# A minibinder against the loops and helices of a Psychromonas YqcC-like protein

A phenylalanine, set just after a proline in a surface loop, was the most distinctive residue of this site. The target was a YqcC-like domain-containing protein from Psychromonas (possibly just one domain of it), and the binder was a 64-residue minibinder. Nothing was measured: the structures were models, and every verdict on binding came from a prediction about the interface.

Target sequence: MLKIESELKKRRLILPLLTALEDELRNKGLWQEIKPDQQALDSREPFAIDSLSFVQWLQFIFLDKMAKLVRLPQPLPSGMQVLPMAQEYFKSLPVNSAEITDIIGRIDLLFSE

Starting binder: SNVERLLAFMRRHPELYAPESYRYVRGVANMTLEDEEDPSEERLEEIADGLERVREIYERRARR

Here is the predicted structure of the unmutated complex.
């Protein structure tokens, strides 16, 4: 029962956070309309660093995978932490990323246990 | 878990993997390695080397 309550919390709270992340990416002009090649999406490298930018990885890998995982009966990931990468990526850009990094941090916290 | 396996591998090779790279492990292990049952040491090395590339790229941006 204890794990079931944690899973229900993750499933109830994750979709609004994914939607909020998408909305902020669009609001900041970071959402890409054209899908990358399937080869780029099939990268086996960390964060698809050989083929995608971090925001492309968020849009086409992270958001897509998380939305699909929520619909499956399998346990959701635990110990996930994407915020450090997001903080480093946005550090050098002239974009106000506070809302984006806040949402990512809330997602990380939800999956911390 | 794959997070723990990757961290243990990187800690066994401190001459190759700076501690600053450990902060990216949880994002990678849950998204890239999560579907891989019992990844080999060669696979762990491949990912760890990739994390060093990630860190190196962002250190160069920060130096501008």
């Amino acid at each position: 029962m204890l794990k079931i309550e944690s899973e229900l919390k993750k499933r109830r709270l994750i979709l609004p956070l994914l939607t909020a992340l998408e909305d902020e990416l669009r609001n900041k002009g970071l959402w890409q309309e054209i899908k990358p090649d399937q080869q780029a999406l099939d990268s086996r490298e960390p964060f698809a660093i050989d083929s995608l930018s971090f925001v492309q990885w968020l849009q086409f890998i992270f958001l897509d995978k998380m939305a699909k995982l929520v619909r499956l009966p399998q346990p959701l990931p635990s110990g996930m932490q994407v915020l450090p990468m997001a903080q480093e990526y946005f550090k050098s850009l002239p974009v106000n990323s506070a809302e984006i990094t806040d949402i990512i941090g809330r997602i990380d916290l939800l999956f911390s246990e | 878990s794959n997070v723990e396996r990757l961290l243990a591998f990187m800690r066994r090779h401190p001459e190759l993997y700076a501690p600053e790279s450990y902060r990216y492990v949880r994002g990678v292990a849950n998204m890239t390695l999560e579907d891989e049952e019992d990844p080999s040491e060669e696979r762990l090395e491949e990912i760890a080397d990739g994390l060093e590339r990630v860190r190196e790229i962002y250190e160069r941006r920060a130096r501008r």

That phenylalanine was F47. Its loop, a second target loop around G79 and the nearby target helices faced the binder's helices 2 and 3. Each variant was built on the best design so far, called the reference, and compared with it. Mutations always refer to the binder.

## Helix 2 and its neighbours on helix 3

The first variant combined R26H and I57T. The arginine had rested against the target's G79 and Q81, and the isoleucine against its I49. Predicted binding was reduced. No reliable pose emerged, so the loss could not be traced to either mutation.

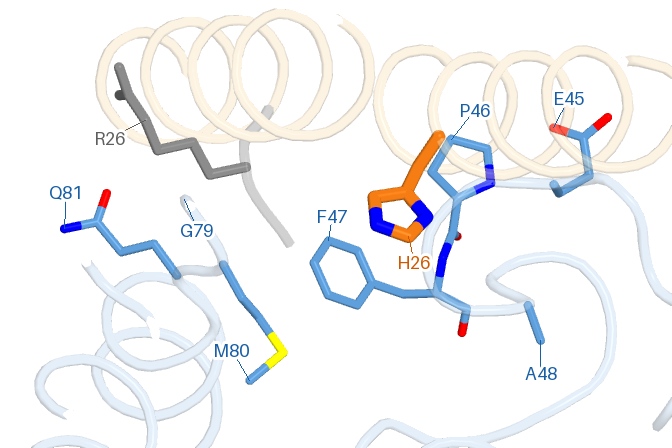
R26H near the target's G79, M80 and Q81, with the variant laid onto the earlier pose (old side chain gray, new one orange, target residues blue). These views use one predicted model apiece and draw its polar contacts as dashes; the text counts only contacts that most of the models share.

Next came M31I, at a methionine that touched the target's W57, F62 and K65. The modelled interface improved, and this became the reference. Isoleucine kept both aromatic contacts and the backbone hydrogen bond to K65, while the binder's R26 gained hydrogen bonds to the target's G79 and Q81, and its N30 lost one to G79. A shorter, stiffer hydrophobic side chain may have seated the helix better.

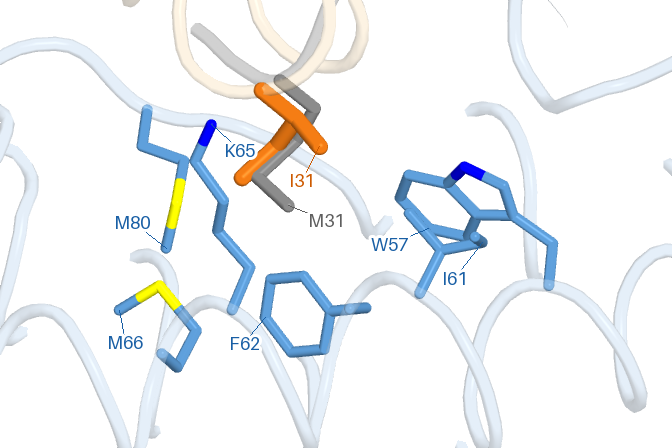
M31I beside the target's W57, F62 and K65.

I47V and V54Y changed an isoleucine lying on the target's P46 and a valine nestled among its F47, I49 and M85. Computed binding went down, with no dependable pose. Tyrosine may have been too large for that spot, although the trimmed isoleucine could also have contributed.

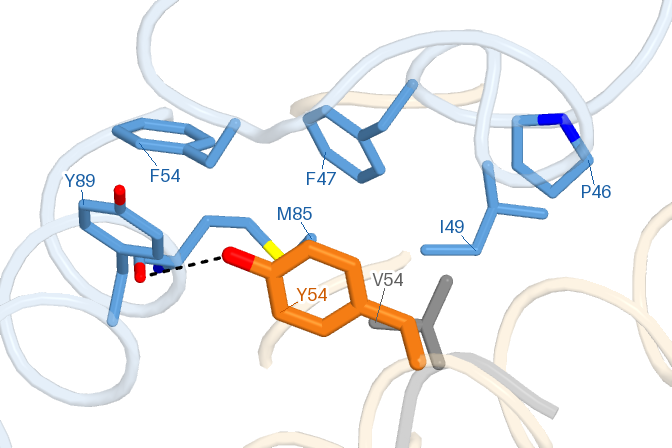
V54Y among the target's F47, I49 and M85.

R26H was then tested alone. In the reference, this arginine lay along the target's G79, M80 and Q81, hydrogen-bonding to the backbones of G79 and Q81. Predicted binding was reduced. Histidine still touched G79 and Q81 but made neither bond, suggesting that arginine's reach and hydrogen-bond donors suited this exposed backbone.

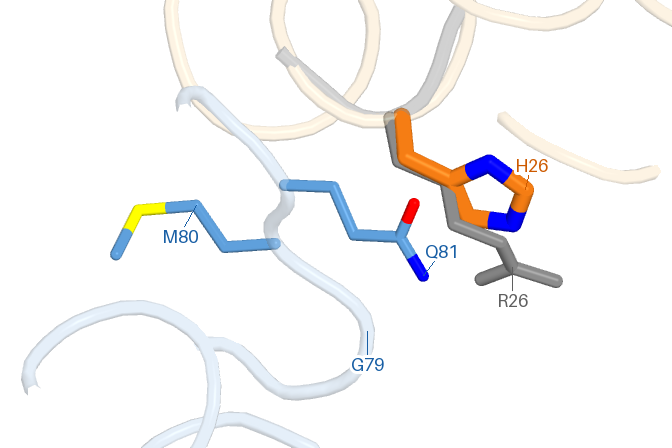
R26H against the target's G79, M80 and Q81.

## The F47 loop and the E88 edge

V28Y and R43Y replaced a valine on the target's P46 and F47, and an arginine that hydrogen-bonded to the backbone of its R44 despite their like charges. The modelled interface deteriorated. The binder's Y28 kept the valine's partners, but its Y43 only grazed R44. The lost hydrogen bond was one plausible cause, though the pair left this unsettled.

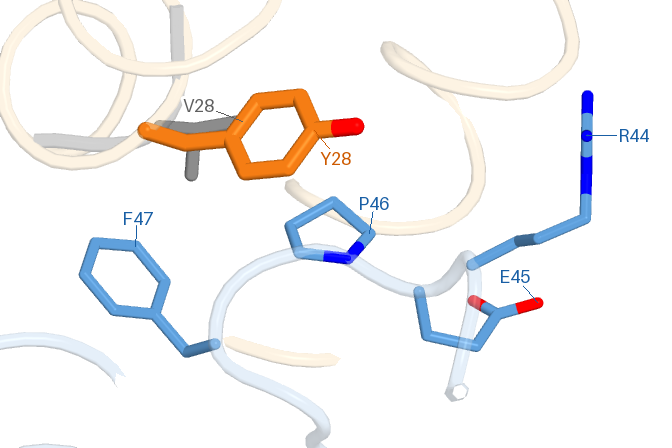
V28Y beside the target's P46 and F47.

Another variant carried R23N and R53L. The first arginine touched the target's P84 and formed a salt bridge with E88, while the second paired with the target's E45. Computed binding fell sharply, and no pose could be trusted. Removing two charge pairs together may have been too costly, but their shares were unknown.

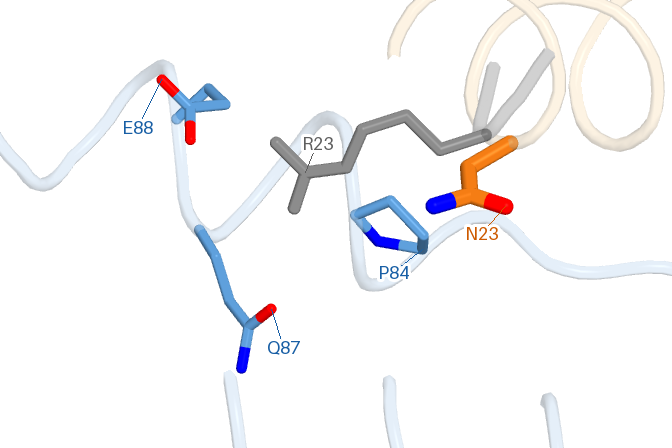
R23N near the target's P84 and E88, with the variant laid onto the earlier pose.

V28F returned to the valine on the target's P46 and F47. Predicted binding was essentially unchanged. Phenylalanine touched the same two residues, while the binder's R26 lost its hydrogen bonds. There was apparently room for a ring, but no net benefit.

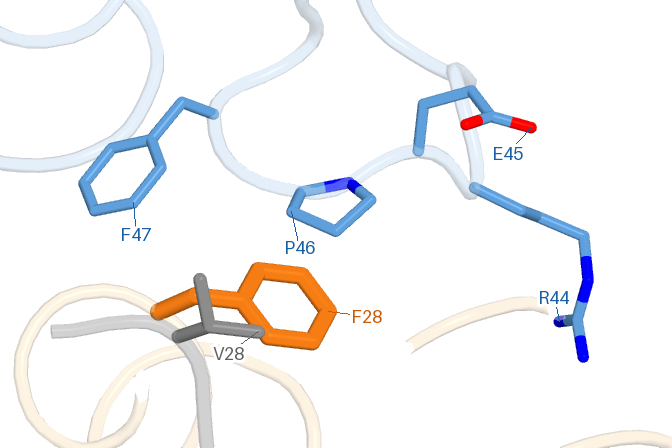
V28F against the target's P46 and F47.

The same V28F was then paired with Y24F, at a tyrosine contacting the target's P84, M85 and E88. Computed binding again held about level. Both phenylalanines kept their predecessors' partners, so the tyrosine's hydroxyl seemed dispensable.

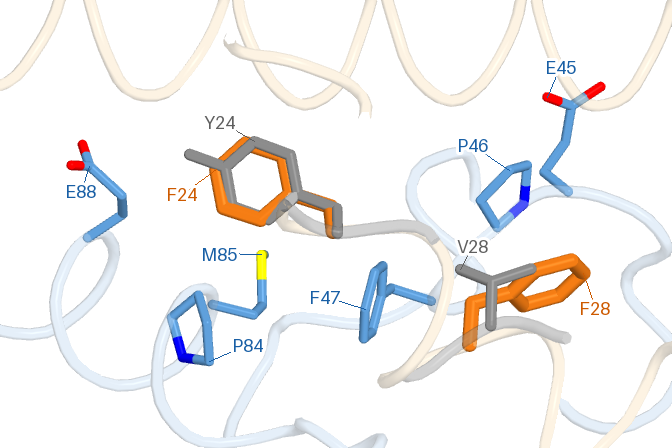
Y24F and V28F with the target's P46, F47, P84, M85 and E88.

## The rim, from P77 and I49 to R44

N30S and I57R altered an asparagine touching the target's P77 and the isoleucine on its I49. Predicted binding was improved, and both were carried forward. Serine sat against the target's M80, while arginine kept the I49 contact and added a hydrogen bond to that residue's backbone. Arginine can pack with its stem and donate hydrogen bonds with its tip, which may have helped, but neither mutation was tested alone.

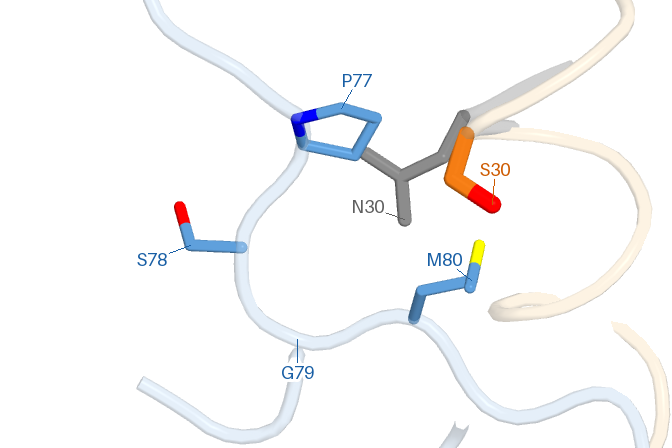
N30S beside the target's P77, G79 and M80.

R23Y came with E46M. The arginine had touched the target's P84 and paired with E88, and the glutamate had sat near the target's like-charged E45. The modelled interface deteriorated. Tyrosine kept only P84, and methionine scarcely reached the target's R44 and E45. Any relief of repulsion seemingly failed to offset the pair's costs.

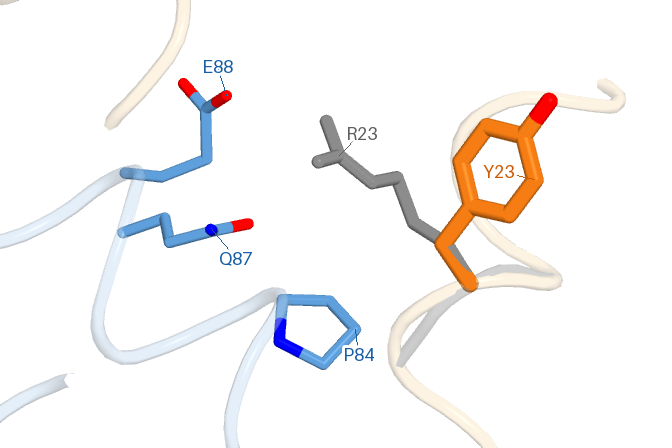
R23Y near the target's P84 and E88.

R43P, on its own, replaced the arginine bonded to the backbone of the target's R44. Computed binding dropped steeply, leaving no credible pose. Proline cannot donate a hydrogen bond and may also have distorted helix 3, so the cause could have been contact, shape or both.

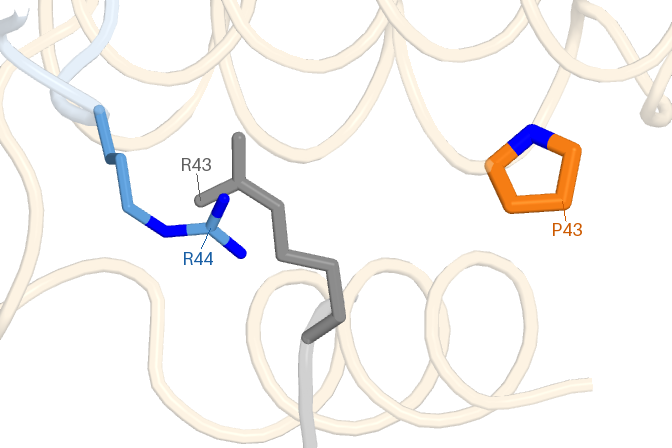
R43P beside the target's R44, with the variant laid onto the earlier pose.

## Around M85 and E88

R26H appeared again, now with Y58I. The arginine had bonded to the target's G79 and touched Q81, and the tyrosine had covered its I49, M85 and Y89. Predicted binding was reduced. Histidine retained only Q81, and isoleucine touched M85 and E88 but neither I49 nor Y89. Since R26H had been unfavorable alone, the effect of Y58I remained uncertain.

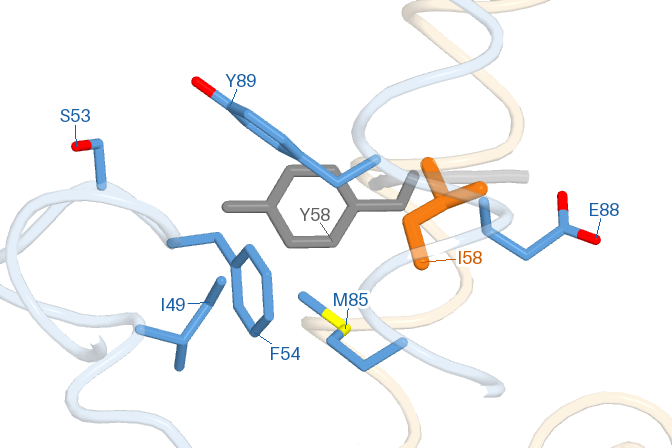
Y58I among the target's I49, M85, E88 and Y89.

R23Q and E59K changed two residues beside the target's E88: the arginine paired with it and a glutamate of like charge. The modelled interface was about as good as before. Glutamine kept the target's P84 without the salt bridge, and lysine found no stable partner. Either the bridge was not essential, or removing the repulsion compensated for it.

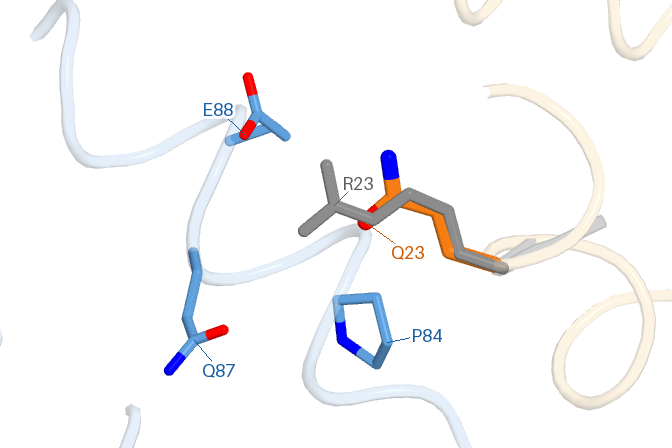
R23Q near the target's P84 and E88.

E59Q simply neutralized that glutamate next to the target's E88. Predicted binding stayed about the same. Glutamine still touched E88, which suggested that the repulsion had cost little.

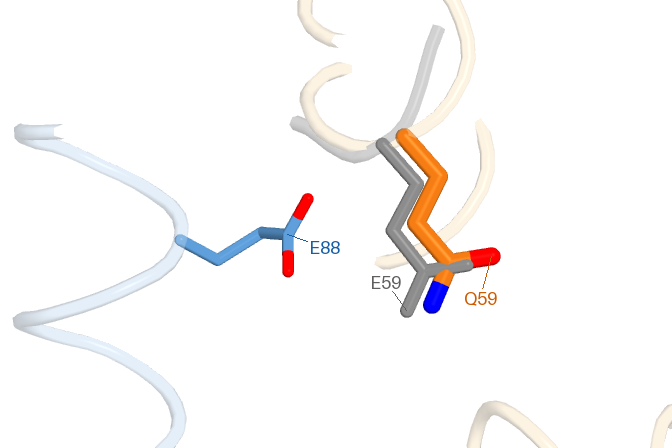
E59Q beside the target's E88.

R26Q and V54Q put glutamine in place of the arginine bonded to the target's G79 and the valine among its F47, I49 and M85. Computed binding went far down, and the pose became unreliable. A polar amide probably suited the greasy patch poorly, but the loss of the arginine could also have mattered.

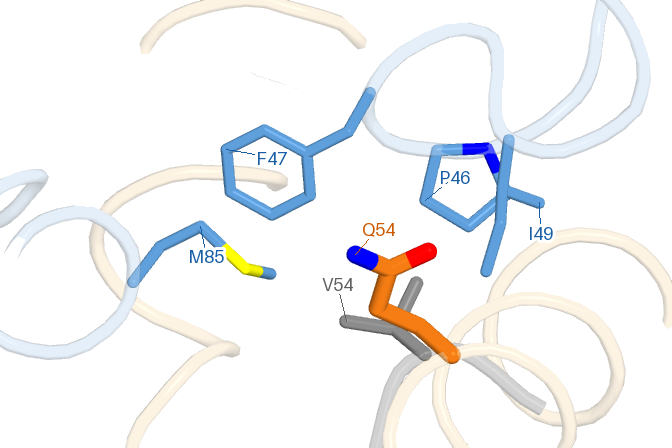
V54Q among the target's F47, I49 and M85.

## Between F47 and Q81

R23K and G27A changed the arginine on the target's P84 and E88, and a glycine whose only contact was a backbone-to-backbone hydrogen bond with its Q81. Predicted binding was greatly improved, making this the reference. Lysine preserved the arginine's contacts, while alanine kept the bond and added contacts with the target's F47 and V82. The binder's Y24 also reached F47. The new methyl probably filled a small gap and steadied the helix, although a contribution from lysine could not be excluded.

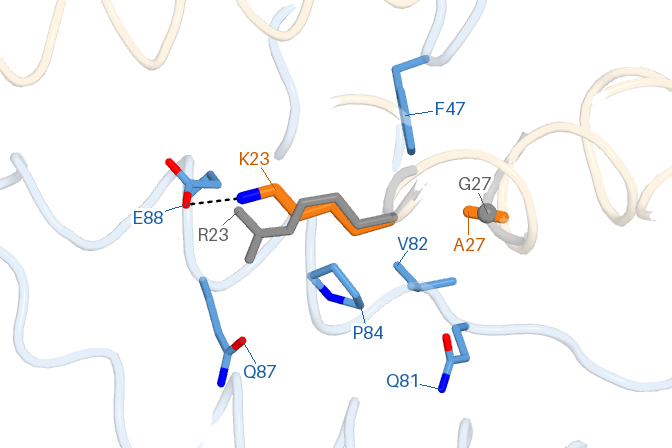
R23K and G27A with the target's F47, Q81, V82, P84 and E88.

V28G and R57K replaced the valine on the target's P46 and F47 and the arginine bonded to its I49 backbone. The modelled interface deteriorated badly. Glycine hardly touched the loop, and lysine lay on I49 without the hydrogen bond. Lost packing, a floppier helix and the missing bond were all plausible causes.

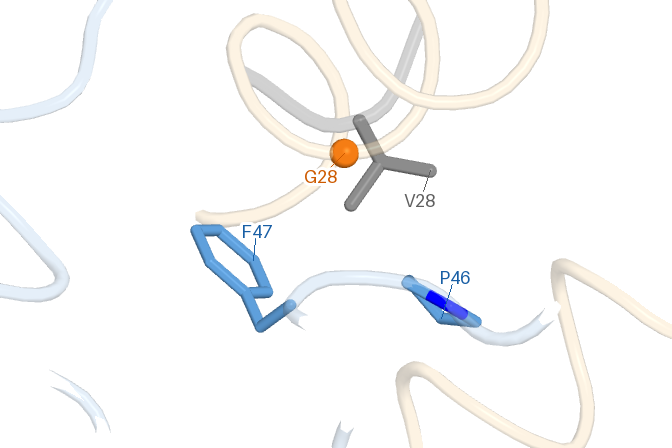
V28G beside the target's P46 and F47.

A27Q and R43K changed the alanine against the target's F47 and V82 and the arginine bonded to its R44. Computed binding went down heavily, with no convincing pose. Glutamine may have overfilled the alanine's niche, though lysine might also have been a poor substitute for arginine.

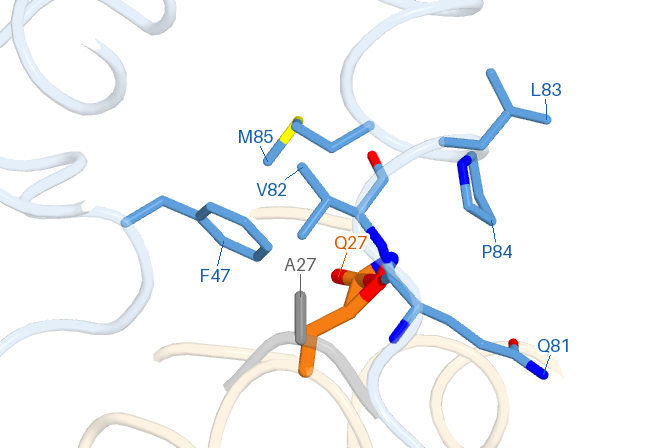
A27Q among the target's F47, Q81 and V82.

## What the target wanted from a binder

The best design overall carried R23K, G27A, N30S, M31I and I57R. Its predicted binding was far better than the starting design's, and its interface was modelled with confidence.

Final binder: SNVERLLAFMRRHPELYAPESYKYVRAVASITLEDEEDPSEERLEEIADGLERVRERYERRARR

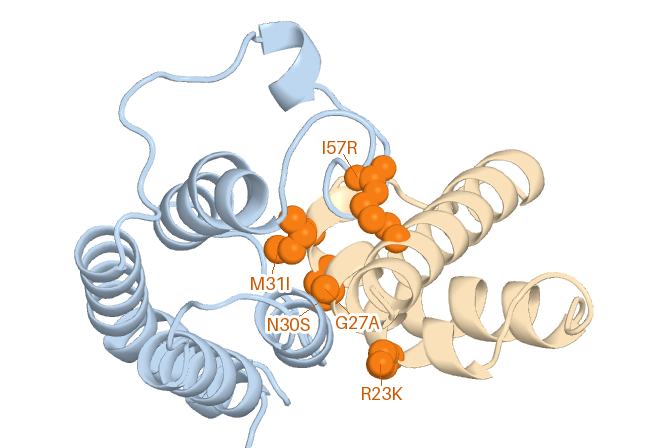
The final complex, with the target pale blue, the binder pale orange and the side chains that differ from the start as orange spheres.

The predictions favored close hydrophobic packing around the target's F47, supplied by the binder's Y24, A27, V28 and V54. Binder position 27 did best with alanine, position 28 tolerated valine or phenylalanine, and position 24 accepted tyrosine or phenylalanine. Isoleucine at binder position 31 suited the target's W57 and F62, while the binder's Y58 covered the target's I49, M85 and Y89.

Around that core, the models favored arginines at binder positions 26, 43 and 57, bonded to the target backbone at G79, R44 and I49. The binder's K23 and R53 paired with the target's E88 and E45, although the E88 bridge could be lost without net cost in one variant.

The clearest things to avoid, according to the predictions, were histidine at binder position 26 and proline at 43. Glutamine at 27, glycine at 28, and tyrosine or glutamine at 54 also looked unfavorable, but that evidence came only from paired mutations.